Nanobody mutations against a bacterial ParE-like toxin domain

The target is a bacterial protein containing a ParE-like toxin domain, and the sequence used here may be just one domain of it. The binder is a nanobody (VHH) of 125 residues.

Target sequence: MNSQALPQFWRLYRALPKEIRLRVAKSYRIWRDEPHSPGLRFKRVGNRRPVYSVRVTDDYRVLGLLETDTIHWFWVGPHDEYERILRSL

Starting nanobody: EVQLLESGGGLVQPGGSLRLSCAASGRTSSIYYMGWFRQAPGKGREFVATIYWSSGTTYYGDSVKGRFTISRDNSKNTAYLQMNSLRAEDTAVYYCAADTLGLDLAPLKSAYAYWGQGTQVTVSS

A model of the two together, with the target as the first chain:
């Protein structure tokens, strides 16, 4: 499974606390090699659209949209914002 | 729920022009992007153009940039695709699509939750 990050993702990523940015980078390396690693909780969360989530920490999530064989990472942020986004998926 | 209705397709000669319309109804206040994709026989759906509803900011696929113009009329909840300098390779079914997420995912067809029935554009050589 391939991936790329959209410009919006990078803007959000750069706004994260440094500790969280490092955890996101670690989560990506694990995902690249083992996307089904249990700690990632990589799963579909979108009902109408193929949106997937990754757990970075208890308080931070990443979202990606599957198109063809590529995940497009479009969002990263706090869990409570993630919950709001899920309600519109 | 959002419903989309395309119109304006047809047969046109190379070098000609055509204008497509897409009227939105239902929960139109939830629309962030409205755009166009096209599908030629035997191919997947290709991004054509999209417009961010509130600001009017537009995005175009490389193959149509400079020839096609997307616009909107907020009062009619309608998007338009003006297609100029048409070529044989523009022959396709054109689909209107609406995005209700409001995230910067504009060229990705999987981001769009609502789709019209499609309108055929044929450019005869």
């Amino acid at each position: 499974m391939n991936s790329q990050a959209l410009p919006q993702f990078w803007r959000l990523y750069r706004a994260l606390p440094k500790e969280i940015r490092l955890r996101v980078a670690k989560s990506y390396r694990i995902w690249r090699d083992e996307p089904h690693s249990p700690g990632l909780r990589f799963k579909r969360v979108g009902n109408r659209r193929p949106v997937y989530s990754v757990r970075v920490t208890d308080d931070y999530r990443v979202l990606g949209l599957l198109e063809t064989d590529t995940i497009h990472w479009f969002w990263v942020g706090p869990h409570d914002e993630y919950e709001r986004i899920l309600r519109s998926l | 729920e959002v419903q989309l209705l395309e119109s304006g397709g047809g047969l046109v000669q190379p070098g000609g022009s055509l204008r497509l319309s897409c009227a939105a109804s239902g929960r139109t206040s939830s629309i962030y992007y409205m755009g166009w994709f096209r599908q030629a026989p035997g191919k997947g759906r290709e991004f054509v153009a999209t417009i961010y509803w509130s600001s009017g900011t537009t995005y175009y696929g490389d193959s149509v940039k400079g020839r096609f113009t997307i616009s909107r009329d907020n009062s009619k909840n309608t998007a338009y695709l003006q297609m100029n300098s048409l070529r044989a390779e523009d022959t396709a079914v054109y689909y209107c699509a609406a995005d209700t997420l409001g995230l910067d995912l504009a060229p990705l067809k999987s981001a769009y939750a609502y789709w019209g029935q499609g309108t055929q554009v044929t450019v005869s050589s």

The site on the target comprises P7, Q8 and R11 in helices, V51, L65, L66, E67, H72 and F74 in strands, and L6, R48, R49, P50 and L89 in loops. Residues are numbered sequentially along each chain, without an antibody numbering scheme.

All structures and binding effects here come from calculation, and only experiments could confirm them. At each step, a script mutates the parent sequence, meaning the best design so far, and the variant is compared with that parent. Every mutation lies in the nanobody's CDR3 loop. The starting nanobody has no reliably predicted position on the target.

Step 1. Problem: What does Y112→R + Y114→L do to the starting nanobody?
Solution: The pair is computed to be unfavorable, and the parent sequence stays. Two aromatic rings give way to a positive charge and an aliphatic side chain. Neither design docks reliably, so contacts cannot explain the decline.

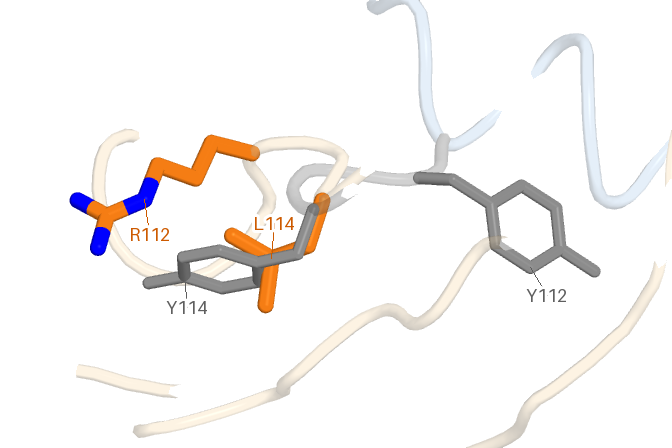
Y112→R + Y114→L, with the old binder overlaid on the new pose and no target residue near enough to draw; close-ups show old side chains in gray, new ones in orange and target residues in blue. Only one of the repeated predictions is pictured each time, with dashes for its possible hydrogen bonds; only those that persist from model to model count as bonds in the text.

Step 2. Problem: How does L101→V + S110→P fare?
Solution: The calculation disfavors it, so it is dropped. Valine shortens a hydrophobic side chain, while proline removes a hydroxyl and restricts the backbone. With the binding geometry still uncertain, neither change can be tied to an interaction.

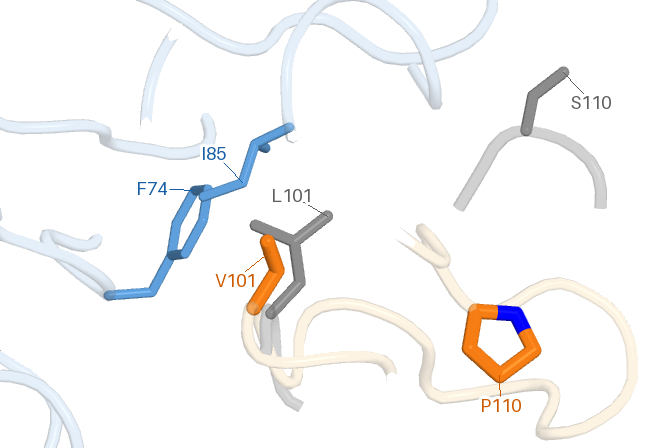
L101→V + S110→P with target F74 and I85, the old binder overlaid on the new pose.

Step 3. Problem: What follows from L101→P alone?
Solution: This variant is inferior by the score and is set aside. As a single mutation, it shows that leucine is preferred to proline here. Proline may constrain the loop awkwardly or offer too little hydrophobic reach, but there is no trustworthy complex in which to check.

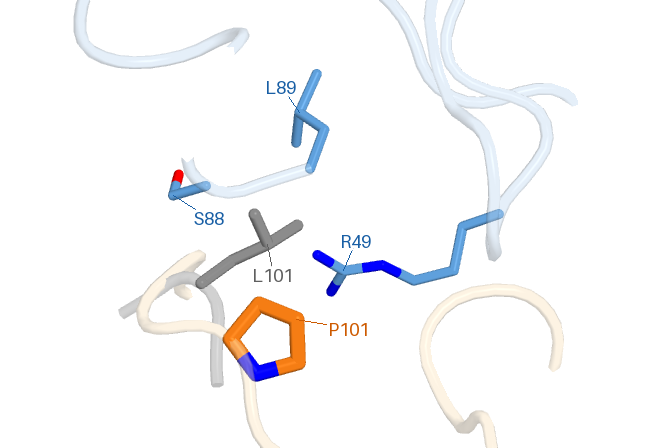
L101→P with target R49, S88 and L89.

Step 4. Problem: What is the effect of S110→W?
Solution: The calculation is essentially indifferent, and the parent sequence is kept. A large aromatic side chain replaces a small polar one without settling the nanobody on the target. A tie between uncertain models says little about what this position needs.

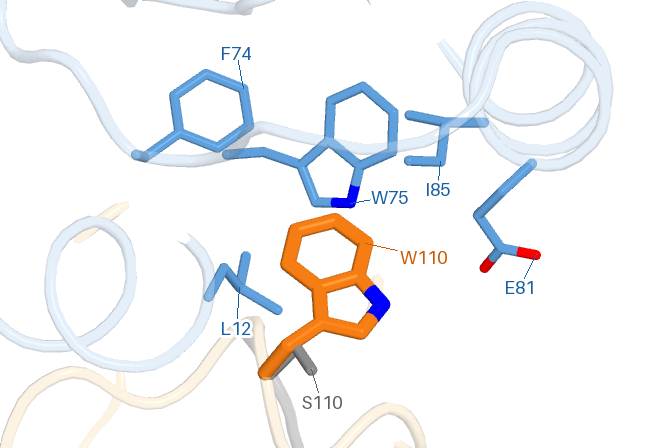
S110→W with target L12, F74, W75, E81 and I85, the old binder overlaid on the new pose.

Step 5. Problem: How does L103→T + Y114→F compare with the parent sequence?
Solution: The two are about level by the score, and the mutations are not adopted. Position 103 becomes smaller and more polar, while position 114 keeps its ring and loses its hydroxyl. The nanobody's placement remains unresolved.

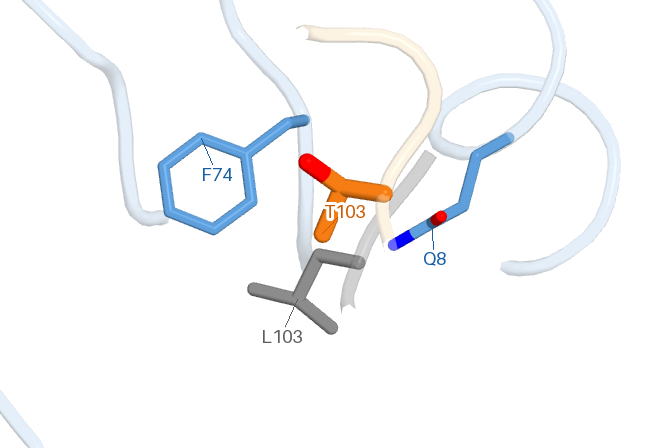
L103→T with target Q8 and F74.

Step 6. Problem: What happens with T100→V + L101→Q?
Solution: The result is computed to be unfavorable, leaving the starting sequence as parent. Position 100 loses a hydroxyl and position 101 gains a polar amide. Every variant lacking L101 has so far fallen behind, which hints that the leucine is useful, though no dependable contacts show why.

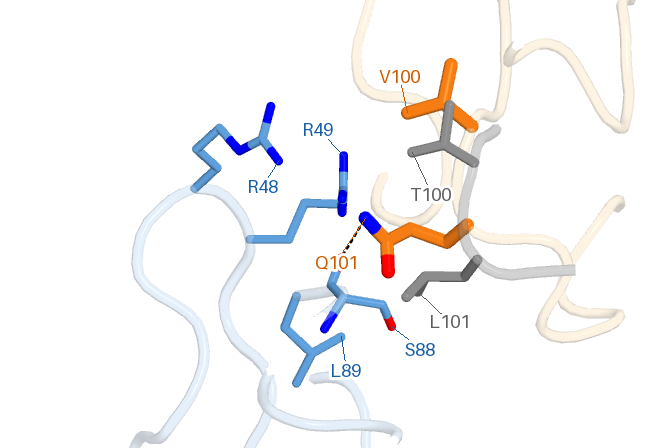
T100→V + L101→Q with target R48, R49, S88 and L89.

Step 7. Problem: What does A113→I do?
Solution: It is predicted to stabilize the complex greatly, and the variant becomes the parent sequence. The nanobody now takes a well-defined position, with I113 resting against target R48 and R49. Arginine has a long hydrocarbon stem beneath its charged tip, and isoleucine probably covers those stems better than alanine's methyl group can. In this model, binder D99 also forms a salt bridge with target R49, and binder L108 lies against the target's strands.

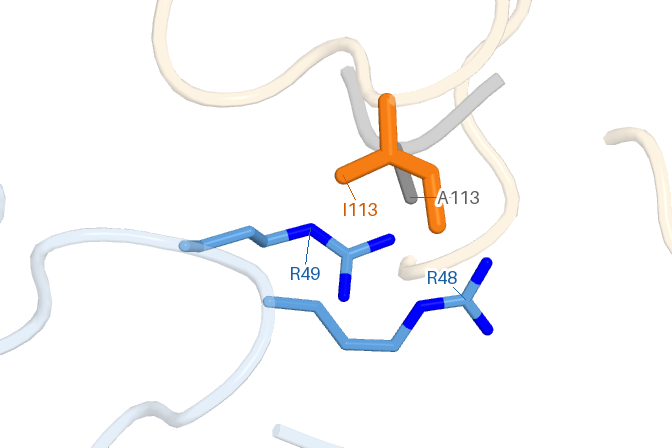
A113→I with target R48 and R49.

Step 8. Problem: How does the parent sequence respond to L108→I + A111→D?
Solution: The calculation strongly disfavors the pair, which is discarded. In the parent, L108 nestles against target L65, E67 and H72, and the backbone of A111 hydrogen-bonds to target R49. The variant no longer docks convincingly. Isoleucine branches closer to the backbone and may fit the strands poorly, or aspartate may disturb the backbone bond despite its attraction to arginine.

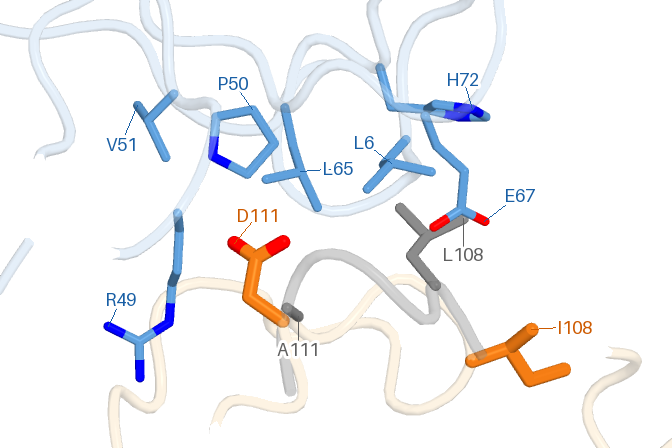
L108→I + A111→D, overlaid on the parent's pose, with target L6, R49, P50, V51, L65, E67 and H72.

Step 9. Problem: What comes of Y114→R?
Solution: It is predicted to destabilize the complex severely and is not kept. The parent's Y114 hydrogen-bonds to target R48, whereas the variant has no clear binding mode. This single mutation isolates the position's importance. Losing the tyrosine's ring and hydrogen bond is a likely cause, and placing a positive charge beside R48 may add repulsion.

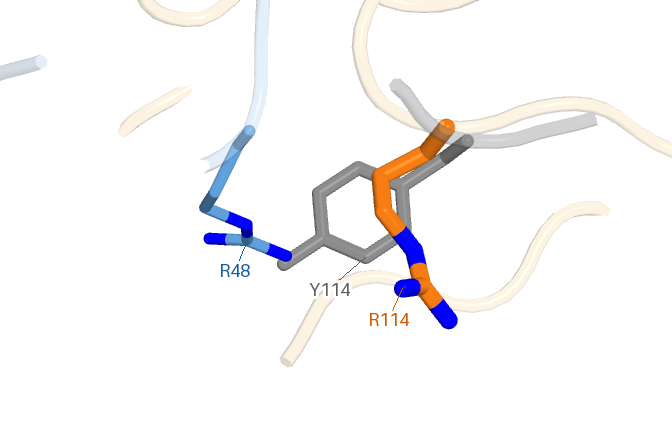
Y114→R with target R48.

Step 10. Problem: How does D99→Y + Y114→I fare?
Solution: The variant is far inferior by the score, so the parent sequence stands. The mutations remove the side chains that form the salt bridge to target R49 and the hydrogen bond to target R48, and the docking becomes uncertain. Given step 9, losing Y114 might be enough, although a bulky tyrosine at 99 could also crowd R49.

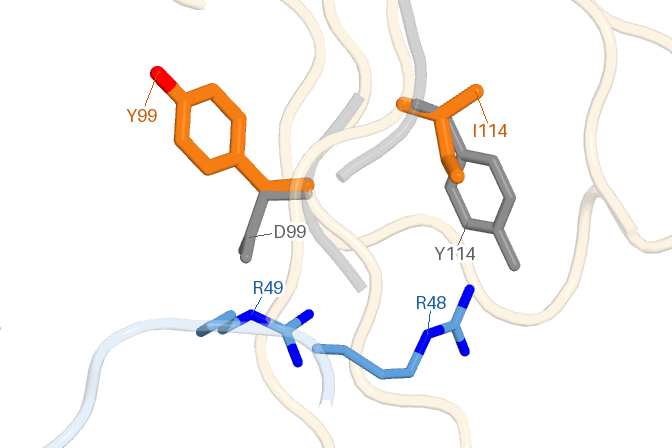
D99→Y + Y114→I, overlaid on the parent's pose, with target R48 and R49.

Step 11. Problem: What is the effect of Y112→E?
Solution: It is computed to be highly unfavorable and is rejected. Y112 makes no persistent contact with the target, yet the defined complex disappears when it is replaced. Contacts do not account for this. One possibility is that the ring supports the shape of CDR3 from within the nanobody.

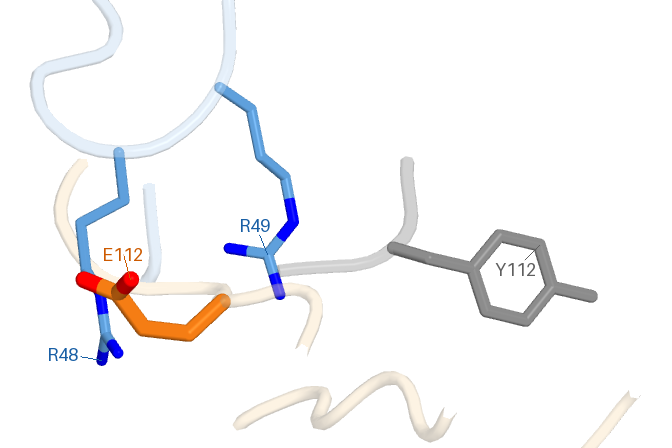
Y112→E, overlaid on the parent's pose, with target R48 and R49.

Step 12. Problem: What happens with L101→E + Y114→D?
Solution: The pair is heavily disfavored by the calculation, and the parent sequence is unchanged. L101 had been lying against target R49, S88 and L89, and Y114 had been bonding to R48. Acids might seem natural partners for these arginines, but the variant cannot be placed reliably. Charge attraction apparently fails to replace the fit of the leucine, the tyrosine or both.

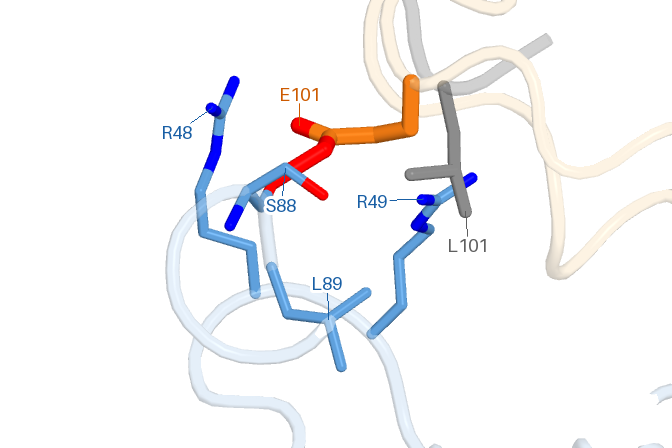
L101→E with target R48, R49, S88 and L89.

Step 13. Problem: What does D99→N + L101→Y do?
Solution: A large destabilization of the complex is predicted, and neither mutation is retained. Asparagine keeps aspartate's size but lacks the charge for a salt bridge with target R49. Tyrosine puts a wide, rigid ring where leucine met target R49, S88 and L89, and may not fit there. The docking becomes unreliable, but this pair cannot show which change is responsible.

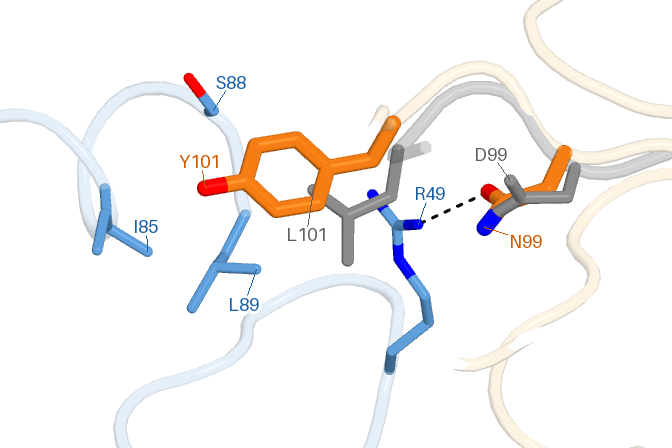
D99→N + L101→Y with target R49, I85, S88 and L89.

Step 14. Problem: How does L108→I + I113→E compare with the parent sequence?
Solution: It is much inferior by the score and goes no further. The mutations alter the contact with target L65, E67 and H72 and the contact with target R48 and R49, leaving no dependable complex. Glutamate probably covers the arginine stems less well than isoleucine. L108→I has now appeared in two losing variants, but never alone, so its own cost is unknown.

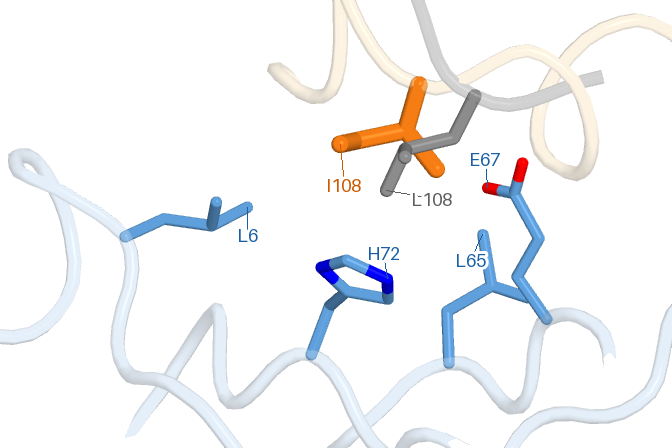
L108→I with target L6, L65, E67 and H72.

Step 15. Problem: What follows from L103→E + K109→P?
Solution: The calculation strongly favors the pair, making this the new parent sequence. L103 had touched target F74 and made a backbone hydrogen bond to target Q8, while E103 has no lasting target contact. P109 leans on target E67, replacing the backbone hydrogen bond of K109.

The rest of the loop adjusts. Binder L101 now reaches F74, D104 meets target L6, and D99 adds a backbone hydrogen bond to R49. Meanwhile, T100 loses its hydrogen bond to R49 and S110 leaves L65. The gain may come from this reseating of CDR3, and it cannot be assigned to either mutation alone.

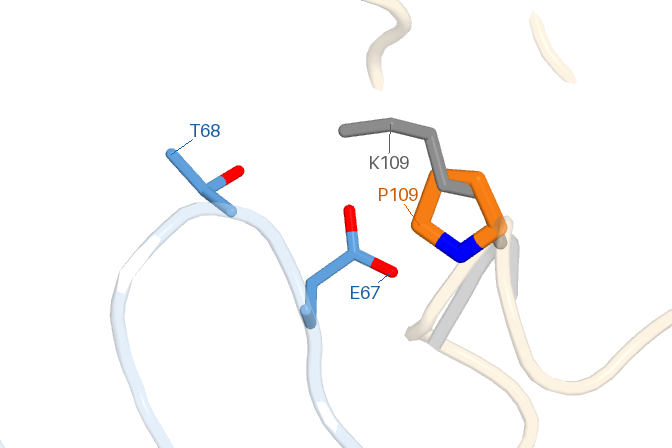
K109→P with target E67 and T68.

Step 16. Problem: What comes of T100→I + Y114→N?
Solution: The combination is computed to be very unfavorable, so the parent sequence remains. Position 100 only grazes target R49, whether it is threonine or isoleucine. Y114 only brushes target R48 in this parent, and the shorter N114 makes no consistent contact. Such small differences do not explain so large a drop, though an effect on loop shape is possible.

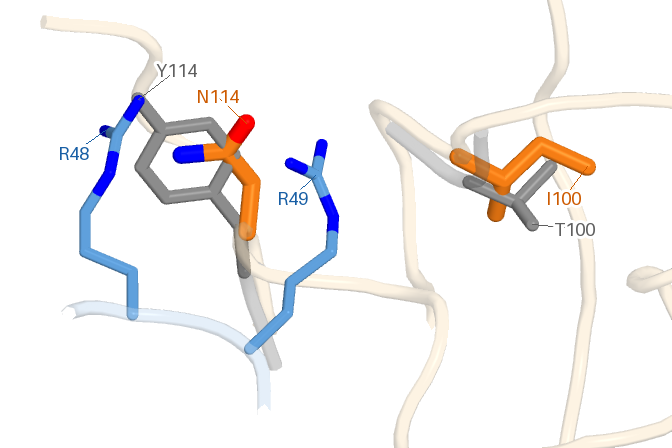
T100→I + Y114→N with target R48 and R49.

Step 17. Problem: How does the parent sequence respond to D99→N + P109→I?
Solution: The variant is superior by the score and takes over as parent. N99 gives up the salt bridge to target R49 but keeps the backbone hydrogen bond. I109 restores a backbone hydrogen bond to target E67, plausibly because isoleucine has the amide hydrogen that proline lacks. Binder Y114 also regains its hydrogen bond to R48.

Neither mutation is isolated, but the salt bridge is evidently dispensable in this setting. That casts suspicion on L101→Y in step 13, although the parent was different there.

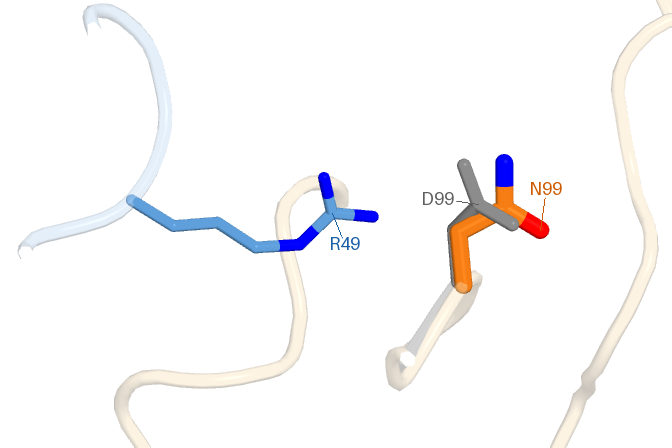
D99→N with target R49.

Step 18. Problem: What is the effect of D104→H + A111→K?
Solution: The pair is predicted to destabilize the complex sharply and is dropped. D104 sits against target L6 and P7 and hydrogen-bonds to the backbone of Q8, while the A111 backbone bonds to target R49. The variant has no well-defined position. Histidine may be a poor substitute for a compact hydrogen-bond acceptor, and lysine brings bulk and positive charge near R49. Either could be responsible.

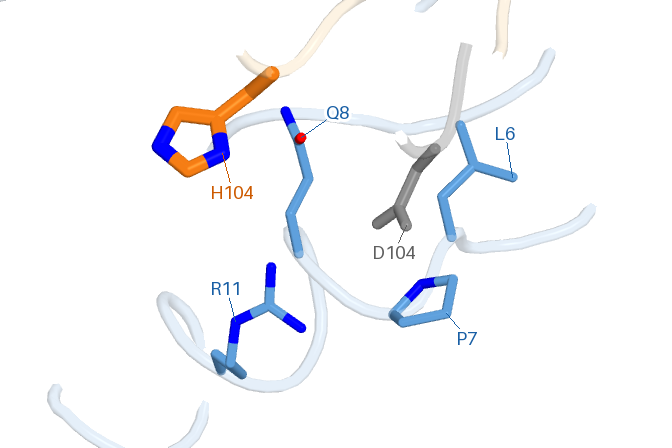
D104→H, overlaid on the parent's pose, with target L6, P7, Q8 and R11.

Step 19. Problem: What happens with N99→R + L108→Q?
Solution: The calculation disfavors it by a wide margin, and the parent sequence is kept. A long, positive side chain goes where N99 bonds through its backbone to target R49, and a polar amide replaces the leucine against target L65, E67 and H72. The predicted docking again becomes uncertain. Crowding or repulsion at R49 and weaker hydrophobic contact at L65 are both plausible.

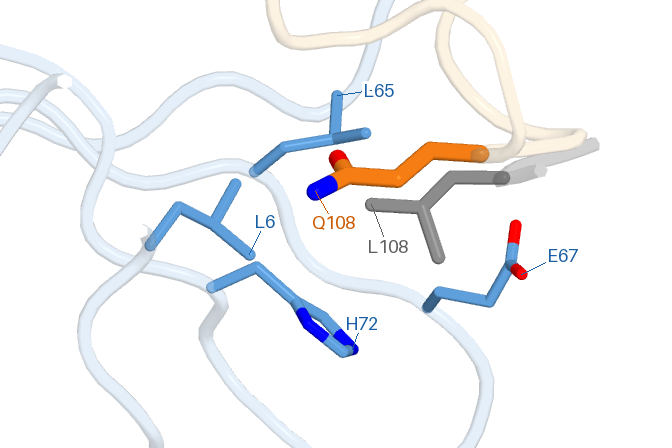
L108→Q, overlaid on the parent's pose, with target L6, L65, E67 and H72.

The best design overall is the one from step 17. It carries D99→N + L103→E + K109→I + A113→I relative to the start, is far superior by the score, and has a confidently predicted interface.

Final nanobody: EVQLLESGGGLVQPGGSLRLSCAASGRTSSIYYMGWFRQAPGKGREFVATIYWSSGTTYYGDSVKGRFTISRDNSKNTAYLQMNSLRAEDTAVYYCAANTLGEDLAPLISAYIYWGQGTQVTVSS

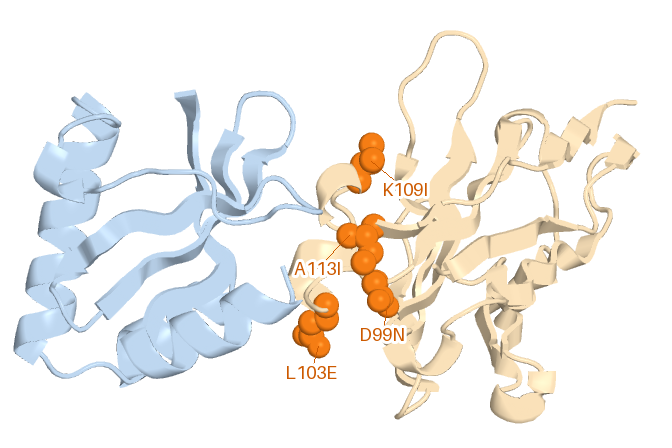
The final complex, with the target in pale blue, the binder in pale orange and the side chains that differ from the start as orange spheres.

The predictions favor a CDR3 that fits closely around target R48 and R49. Hydrophobic I113 lies against both arginines and is the only gain traced to a single mutation. Y114 rests on R48 and hydrogen-bonds to it, while compact N99 and A111 bond to R49 through their backbones.

Across the rest of the site, the models favor leucines on the target's nonpolar surface: L101 on R49, F74 and L89, L108 on L65, E67 and H72, and L105, which was never mutated, on L6, L65 and F74. Small polar side chains secure the edges. D104 touches target L6 and P7 and bonds to the Q8 backbone, and S110 touches P50 and bonds to the L66 backbone and to E67. Position 109 appears to suit a residue whose backbone can also bond to E67.

The calculations argue against replacing Y114 or Y112, even though Y112 is not a steady target contact. They also disfavor the variants with new charges at 101, 111 or 113, bulky residues at 99, or substitutes for D104 or L108, though these all come from paired mutations. Near this target's arginines, shape and hydrogen bonding appear to count for more in predicted binding than added negative charge.